# Substitutions in an antibody Fv directed at a YHS domain-containing protein

The target is a YHS domain-containing protein from Alphaproteobacteria.

Target sequence: MLNLALVFAVLSGVAMAGDQYVDREGRPVGGYDVVSYHTEEMPLEGLDSITAEYNGATWYFATEANRDLFVASPDVYAPAYDGHCAYALAHDRKVRTDPLAYQVVDGVLYMNFSANIQRSWEEDIPGYTERSEAHWPDHEPEPAARPSRWF

Starting Fv, with VH and VL each numbered sequentially: VH: QVQLVQSGAEVKKPGASVKVSCKASGYPIEVWSLNWMRQAPGQGLEWMGWIDKFKDETTYADKFQGRVTFTLDTSISTAYMELSRLRSDDTAVYYCARLNLEPGGSSYEKEIWGQGTLVTVSS VL: DVVMTQSPLSLPVTLGQPASISCRSSQSLVDSEGITFLHWYLQKPGQSPQLLIYLASNRASGVPDRFSGSGSGTDFTLKISRVEAEDVGVYYCMQDMDLPFTFGQGTKLEIK

Computed backbone of the complex, before any changes:
């Protein structure tokens, strides 16, 4: 039994193909209600009591109605690139995101590393999106970016 | 083709300053971290610090704090390392390198080093 | 500062024979998620360092499979199953777990 636990610890540290980006607390999109990114001017905080499993992670919702919308059509609401930085992917890099640095473009939620990076991305969304789409297939099977280690 | 090309060798007297350039081609220098290392003759590698414009962070190893400055000029894709109040034991080859210091993704495979710049400090 | 101690510092090897280099850190290089922040570099004569192994055991692109890395916690090993002439140079372990980032003293591999 102990040998099996050691094997799992090693495997968990190697690679997680198609992994959703999650913050230090293990939450996608910073624990915000992902549906509310599409419907509200600012995303709503999710509740620990209203959840769904998707893409290897637990998602949190502000309302049962939003949770049910997500479960019915997760691809409609989930962020592009498994929640990784759109600007960084345009530059061939898989990077964590700030849950408040985002924009919904033609129904697709794009997230970025920071407010400064978001402004850079907004200067040429069509051009950066064309480039990030070209890079994403090579990055999709690789492990998710990790939250910052030093703060 | 991605590469980092550094400025040529320099000879300096103690007390002077040196500014080593590191020009990036094939990628935007502001999207990746850039690290500086040095290697004294016959010695091992020593990390001096990093500049990461993407994260808006600059970090200097304590040993060099107060003597070293890292800058970027993104308009010409060039990074600079300036070391002041030079001493004879600052004689070394100085390297810039694009390292990925965040695990995850594939960025480790895109690591690249400049060719090195010899700085000789002698009286 | 995390101290990285390599052994041996000089490694003469006969062509075609195996080689093994040890690296010890003064503190654990494993984070709370099980990631090991230990890397191996080769500096061939007259060249810049090049990455061989990242995160203890992953070979960098283009590195032959005769190179392997292992270890966890504070004790790490780089192995070369059959040494070739192109393997000559100085090998460094490096940690990026804590600031400042630190290298081992280097192991000079030579063909005897």

All structures and binding effects described here are computed predictions, not experimental findings.

Round 1. With VH D52I, F54Y and L101A, the predicted interface is far worse than that of the starting design, which remains the incumbent. Originally, VH F54 packs against target Y87, A88, V95, F113 and I117, VH D52 grazes target R93, and VH L101 makes a backbone hydrogen bond to target R149. An added hydroxyl may suit the phenylalanine's hydrophobic patch poorly, but the variant cannot be placed reliably and no substitution is isolated.

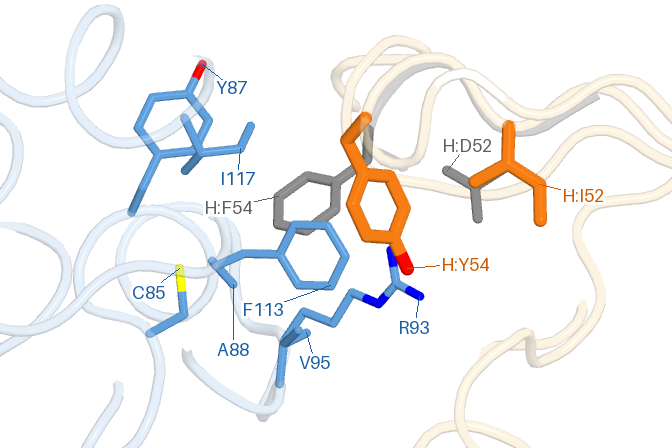
VH F54Y and D52I overlaid on the earlier pose, with old side chains gray, new ones orange, and target residues including Y87, R93 and F113 blue. Only one of the repeated predictions is pictured each time, with dashes for its possible hydrogen bonds; only those that persist from model to model count as bonds in the text.

Round 2. The VH N100T, P103G and K110F variant shows greatly reduced predicted binding. It gives up the proline lying against target R146 and the lysine paired with target D92, while VH N100 has no stable contact to lose. A looser CDR-H3 or the missing charge could be responsible, although the pose is too uncertain to tell.

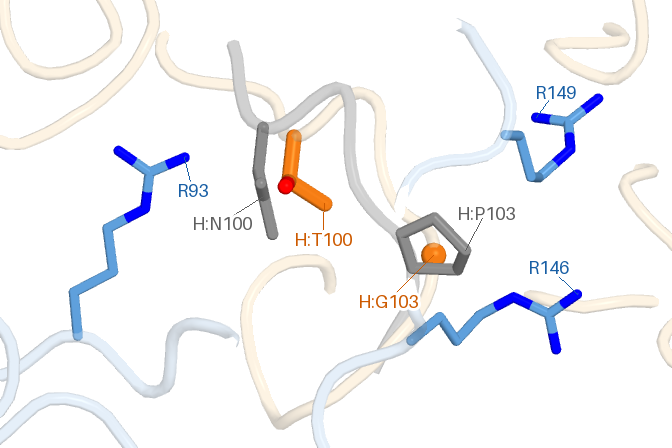
VH P103G and N100T with target R93, R146 and R149.

Round 3. Carrying VH Y108K, the binder is expected to attach more firmly, and it becomes the incumbent. Neither side chain at this CDR-H3 position holds a steady contact here. Elsewhere, VH F54 leaves target Y87 and VH K110 loses its salt bridge to target D92, so the contacts do not explain the gain.

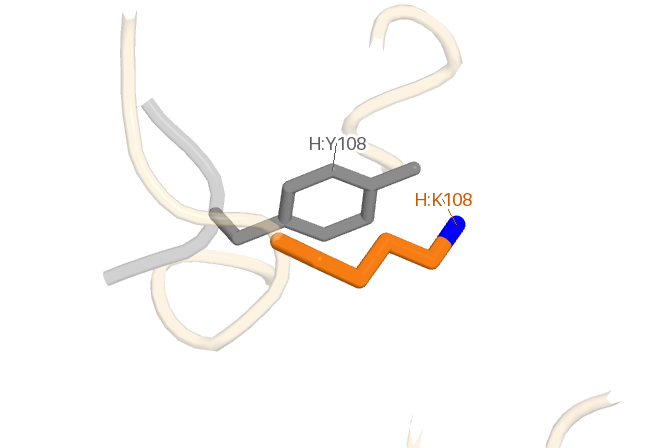
VH Y108K, with no target residue near enough to draw.

Round 4. VH W32Y and P103L with VL D96P leave predicted binding about level with the incumbent, which stays. Either aromatic residue at VH 32 rests on target R93, and VH L103 trades packing on target R146 for a backbone hydrogen bond. The backbone bond at VL 96 moves from target R149 to W150, while VL M97 and D98 take up that arginine, perhaps compensating.

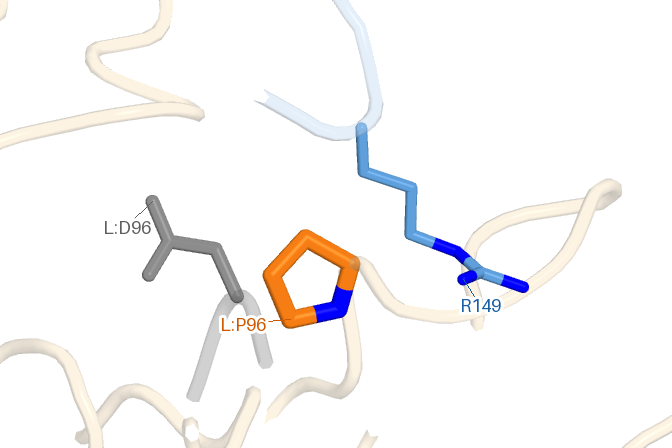
VL D96P with target R149.

Round 5. The modelled interface for VH W50I is about as good as the incumbent's, and the substitution is not kept. The smaller CDR-H2 side chain no longer reaches target W150. That packing may be dispensable, or offset by new contacts such as a salt bridge between VH E109 and target R93.

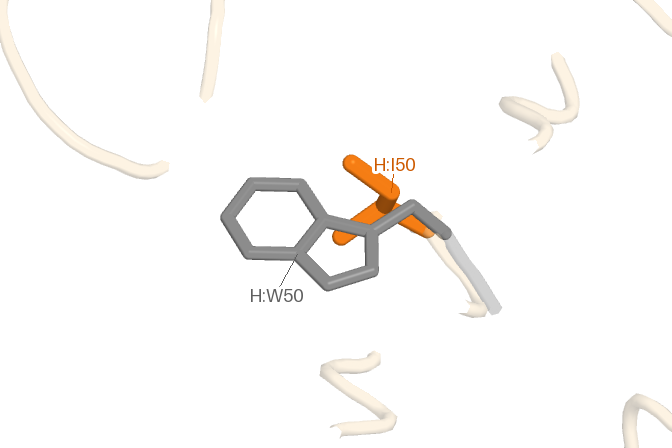
VH W50I, with the old binder overlaid on the new pose and no target residue in drawing range.

Round 6. The variant with VH G104L and VL M97T shows improved predicted binding and becomes the incumbent. Both positions only skim the target before and after, VH 104 near target P143 and VL 97 near target R149 and W150. VH V31 gains packing on target R93, while VH P103 loses it on target R146. Replacing glycine may restrain CDR-H3, but neither substitution can be credited alone.

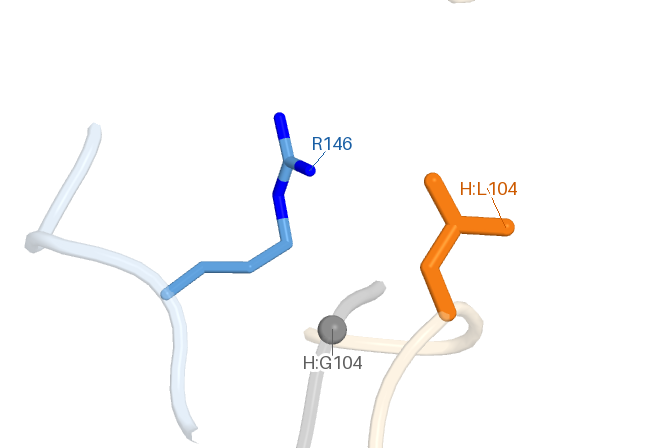
VH G104L with target R146, the old binder overlaid on the new pose.

Round 7. Carrying VH K110R, the binder is predicted to attach far less firmly, so the incumbent stands. The positive charge is conserved and neither residue engages the target steadily, leaving the loss unexplained by contacts.

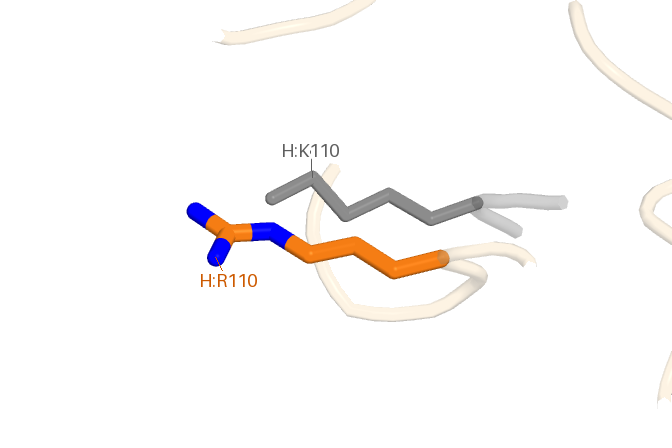
VH K110R, with no target residue close enough to show.

Round 8. VH K55L takes computed binding far below the incumbent's. Leucine keeps this CDR-H2 position against target F113, adds packing on target R149 and removes a positive charge near target R96, all seemingly favorable. However, the pose shifts, separating VH K108 from target D92, its salt-bridge partner in the incumbent, and costing VH V31 its packing on target R93. These losses may outweigh the local relief.

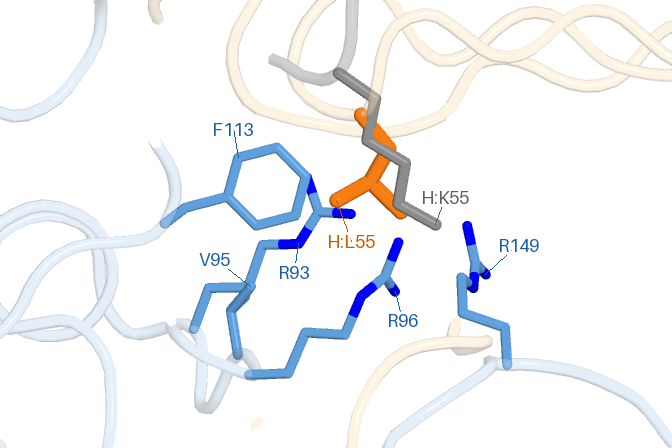
VH K55L with target R93, V95, R96, F113 and R149.

Round 9. For VH S106G, the predicted interface is much worse than the incumbent's. Serine only brushes target E142, and glycine lies loosely by target K94, H139, E142 and P143. VH K108 again loses target D92, and VH K55 approaches the like-charged target R93. Added flexibility in CDR-H3 plausibly unsettles the nearby salt bridge.

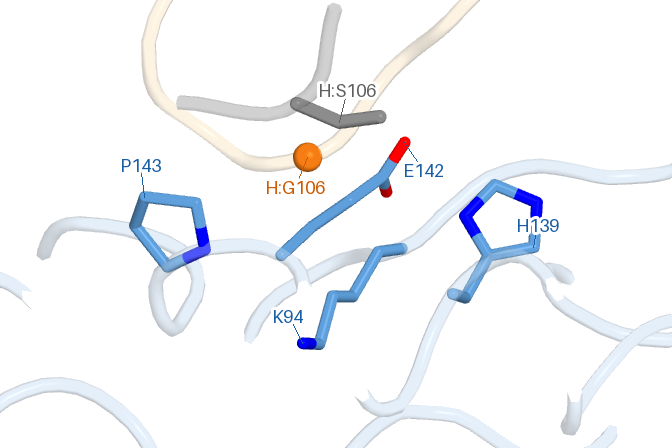
VH S106G with target K94, H139, E142 and P143.

Round 10. The variant combining VH L101W with VL I35W and F101M shows reduced predicted binding and is dropped. VH 101 exchanges its backbone bond to target R149 for packing on target F151, and VL 101 moves there from target W150. VL 35 stays against target R146. The new hydrophobic contacts may not repay the losses, which include the salt bridge from VL D96 to target R149.

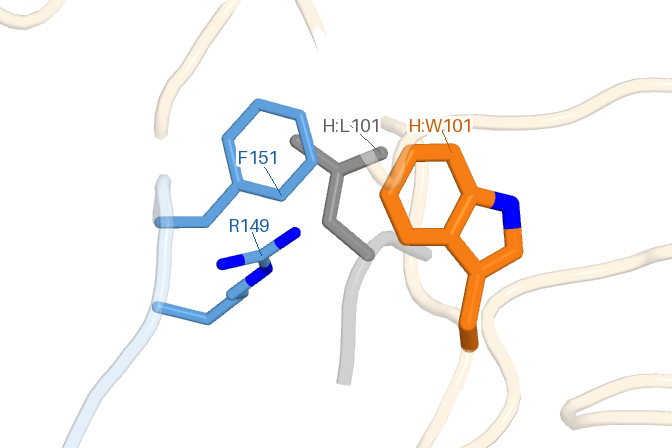
VH L101W with target R149 and F151.

Round 11. Carrying VH K108I with VL F37E and L99W, the binder is expected to attach much less firmly. The incumbent's VH K108 lies against target D92, D138 and H139, pairing its charge with the first, whereas isoleucine makes no lasting contact. VL E37 retains packing on target R149 and adds salt bridges to it and target R146, while VL 99 stays on target W150. Removing lysine from an acidic patch is a plausible cause, though not an isolated one.

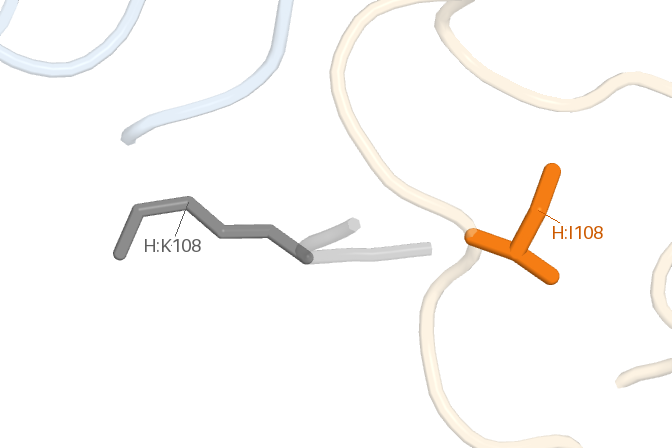
VH K108I, with the old binder overlaid on the new pose and no target residue near enough to draw.

Round 12. VH K108Y and VL I35D bring predicted binding down relative to the incumbent. The restored tyrosine holds none of the lysine's contacts, while VL D35 replaces packing on target R146 with a salt bridge. Read alongside round 3, this suggests that the lysine is worth more than an extra charge pair in CDR-L1.

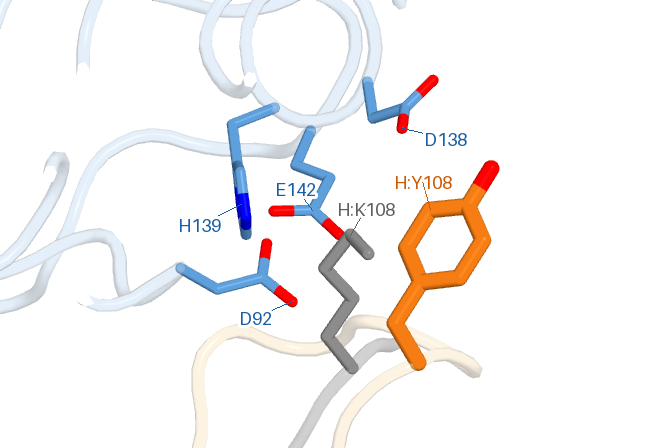
VH K108Y with target D92, D138, H139 and E142.

Round 13. With VH L104Y, VH S106N and VL E33G, the computed interface is worse than the incumbent's. The VH positions advance from glancing contacts to tyrosine packing on target E142 and A145 and a backbone hydrogen bond to target E142. Glycine, however, removes the VL E33 salt bridge to target R146, and the shifted pose also lacks that between VL D96 and target R149. Losing both pairs may account for the decline.

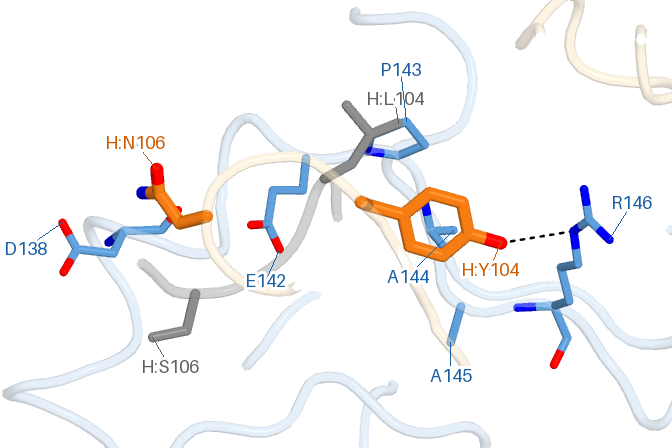
VH L104Y and S106N with target residues including E142, A145 and R146, the old binder overlaid on the new pose.

Round 14. The VH V31G variant shows sharply reduced predicted binding. This CDR-H1 valine packs against target Y87, H91 and R93, whereas glycine retains only the backbone hydrogen bond to target R93. Nonpolar bulk therefore appears important here, although more distant losses, including VH W50 on target W150, may contribute.

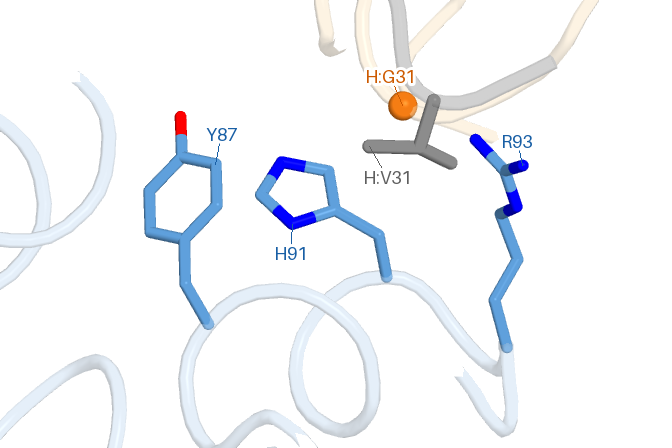
VH V31G with target Y87, H91 and R93.

Round 15. Carrying VH V31M, VH K110R and VL S32I, the binder is predicted to attach more firmly, and all three pass into the incumbent. Methionine keeps the valine's contacts and also reaches target A88, as suits a longer, flexible nonpolar side chain. The other two positions have no stable contact before or after. Methionine is thus the likeliest contributor, particularly since VH K110R alone fares badly, but it is not tested separately.

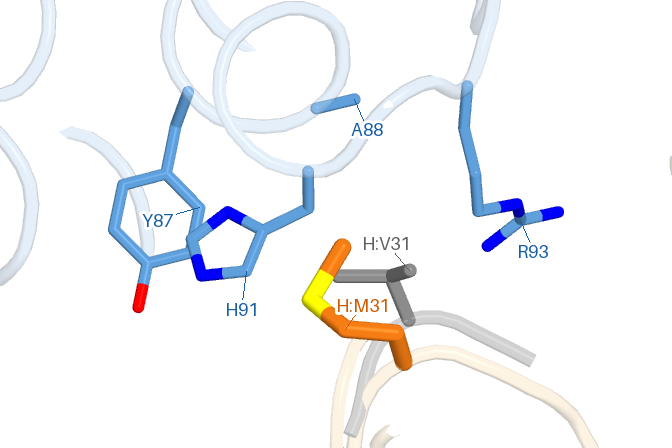
VH V31M with target Y87, A88, H91 and R93.

Round 16. VH K55L with VL L38F puts predicted binding far below the incumbent's. Leucine again preserves packing on target F113 and removes the like charge near target R96, while neither residue at VL 38 engages the target steadily. Despite new salt bridges elsewhere, VH M31 loses target A88 and VH L101 loses its backbone bond to target R149. As in round 8, the lysine may help to seat the other loops.

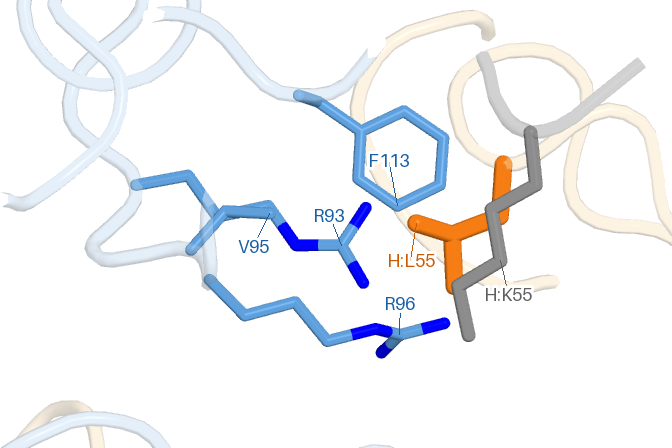
VH K55L with target R93, V95, R96 and F113.

The best design is the incumbent from round 15, carrying VH V31M, G104L, Y108K and K110R with VL S32I and M97T. Its predicted binding is far better than the starting design's, and its interface is modelled with moderate confidence.

Final Fv: VH: QVQLVQSGAEVKKPGASVKVSCKASGYPIEMWSLNWMRQAPGQGLEWMGWIDKFKDETTYADKFQGRVTFTLDTSISTAYMELSRLRSDDTAVYYCARLNLEPLGSSKEREIWGQGTLVTVSS VL: DVVMTQSPLSLPVTLGQPASISCRSSQSLVDIEGITFLHWYLQKPGQSPQLLIYLASNRASGVPDRFSGSGSGTDFTLKISRVEAEDVGVYYCMQDTDLPFTFGQGTKLEIK

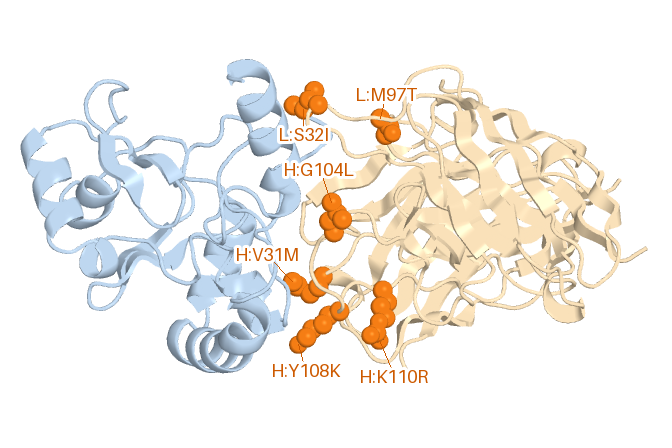
The final complex, with the target pale blue, the binder pale orange and side chains that differ from the start as orange spheres.

Against this target, the predictions favor nonpolar packing combined with complementary charges. They prefer a substantial nonpolar side chain such as methionine at VH 31, covering target Y87, A88, H91 and R93. The best design also keeps aromatic rings at VH 32 on target R93, VH 54 on target A88, V95, F113 and I117, VL 37 on target R149, and VL 101 on target W150, although none is varied alone. Lysine is favored at VH 108, facing target D92 and D138. Acidic residues meet the target's arginines: VH E109 at R93, VL D31 and E33 at R146, and VH E102 and VL D96 at R149.

The predictions disfavor glycine at VH 31 or 106, an uncharged replacement for VH K108, and leucine at VH 55, despite the repulsion it seems to relieve. They also caution against gaining new contacts at the expense of the established salt bridges to target D92, R146 and R149.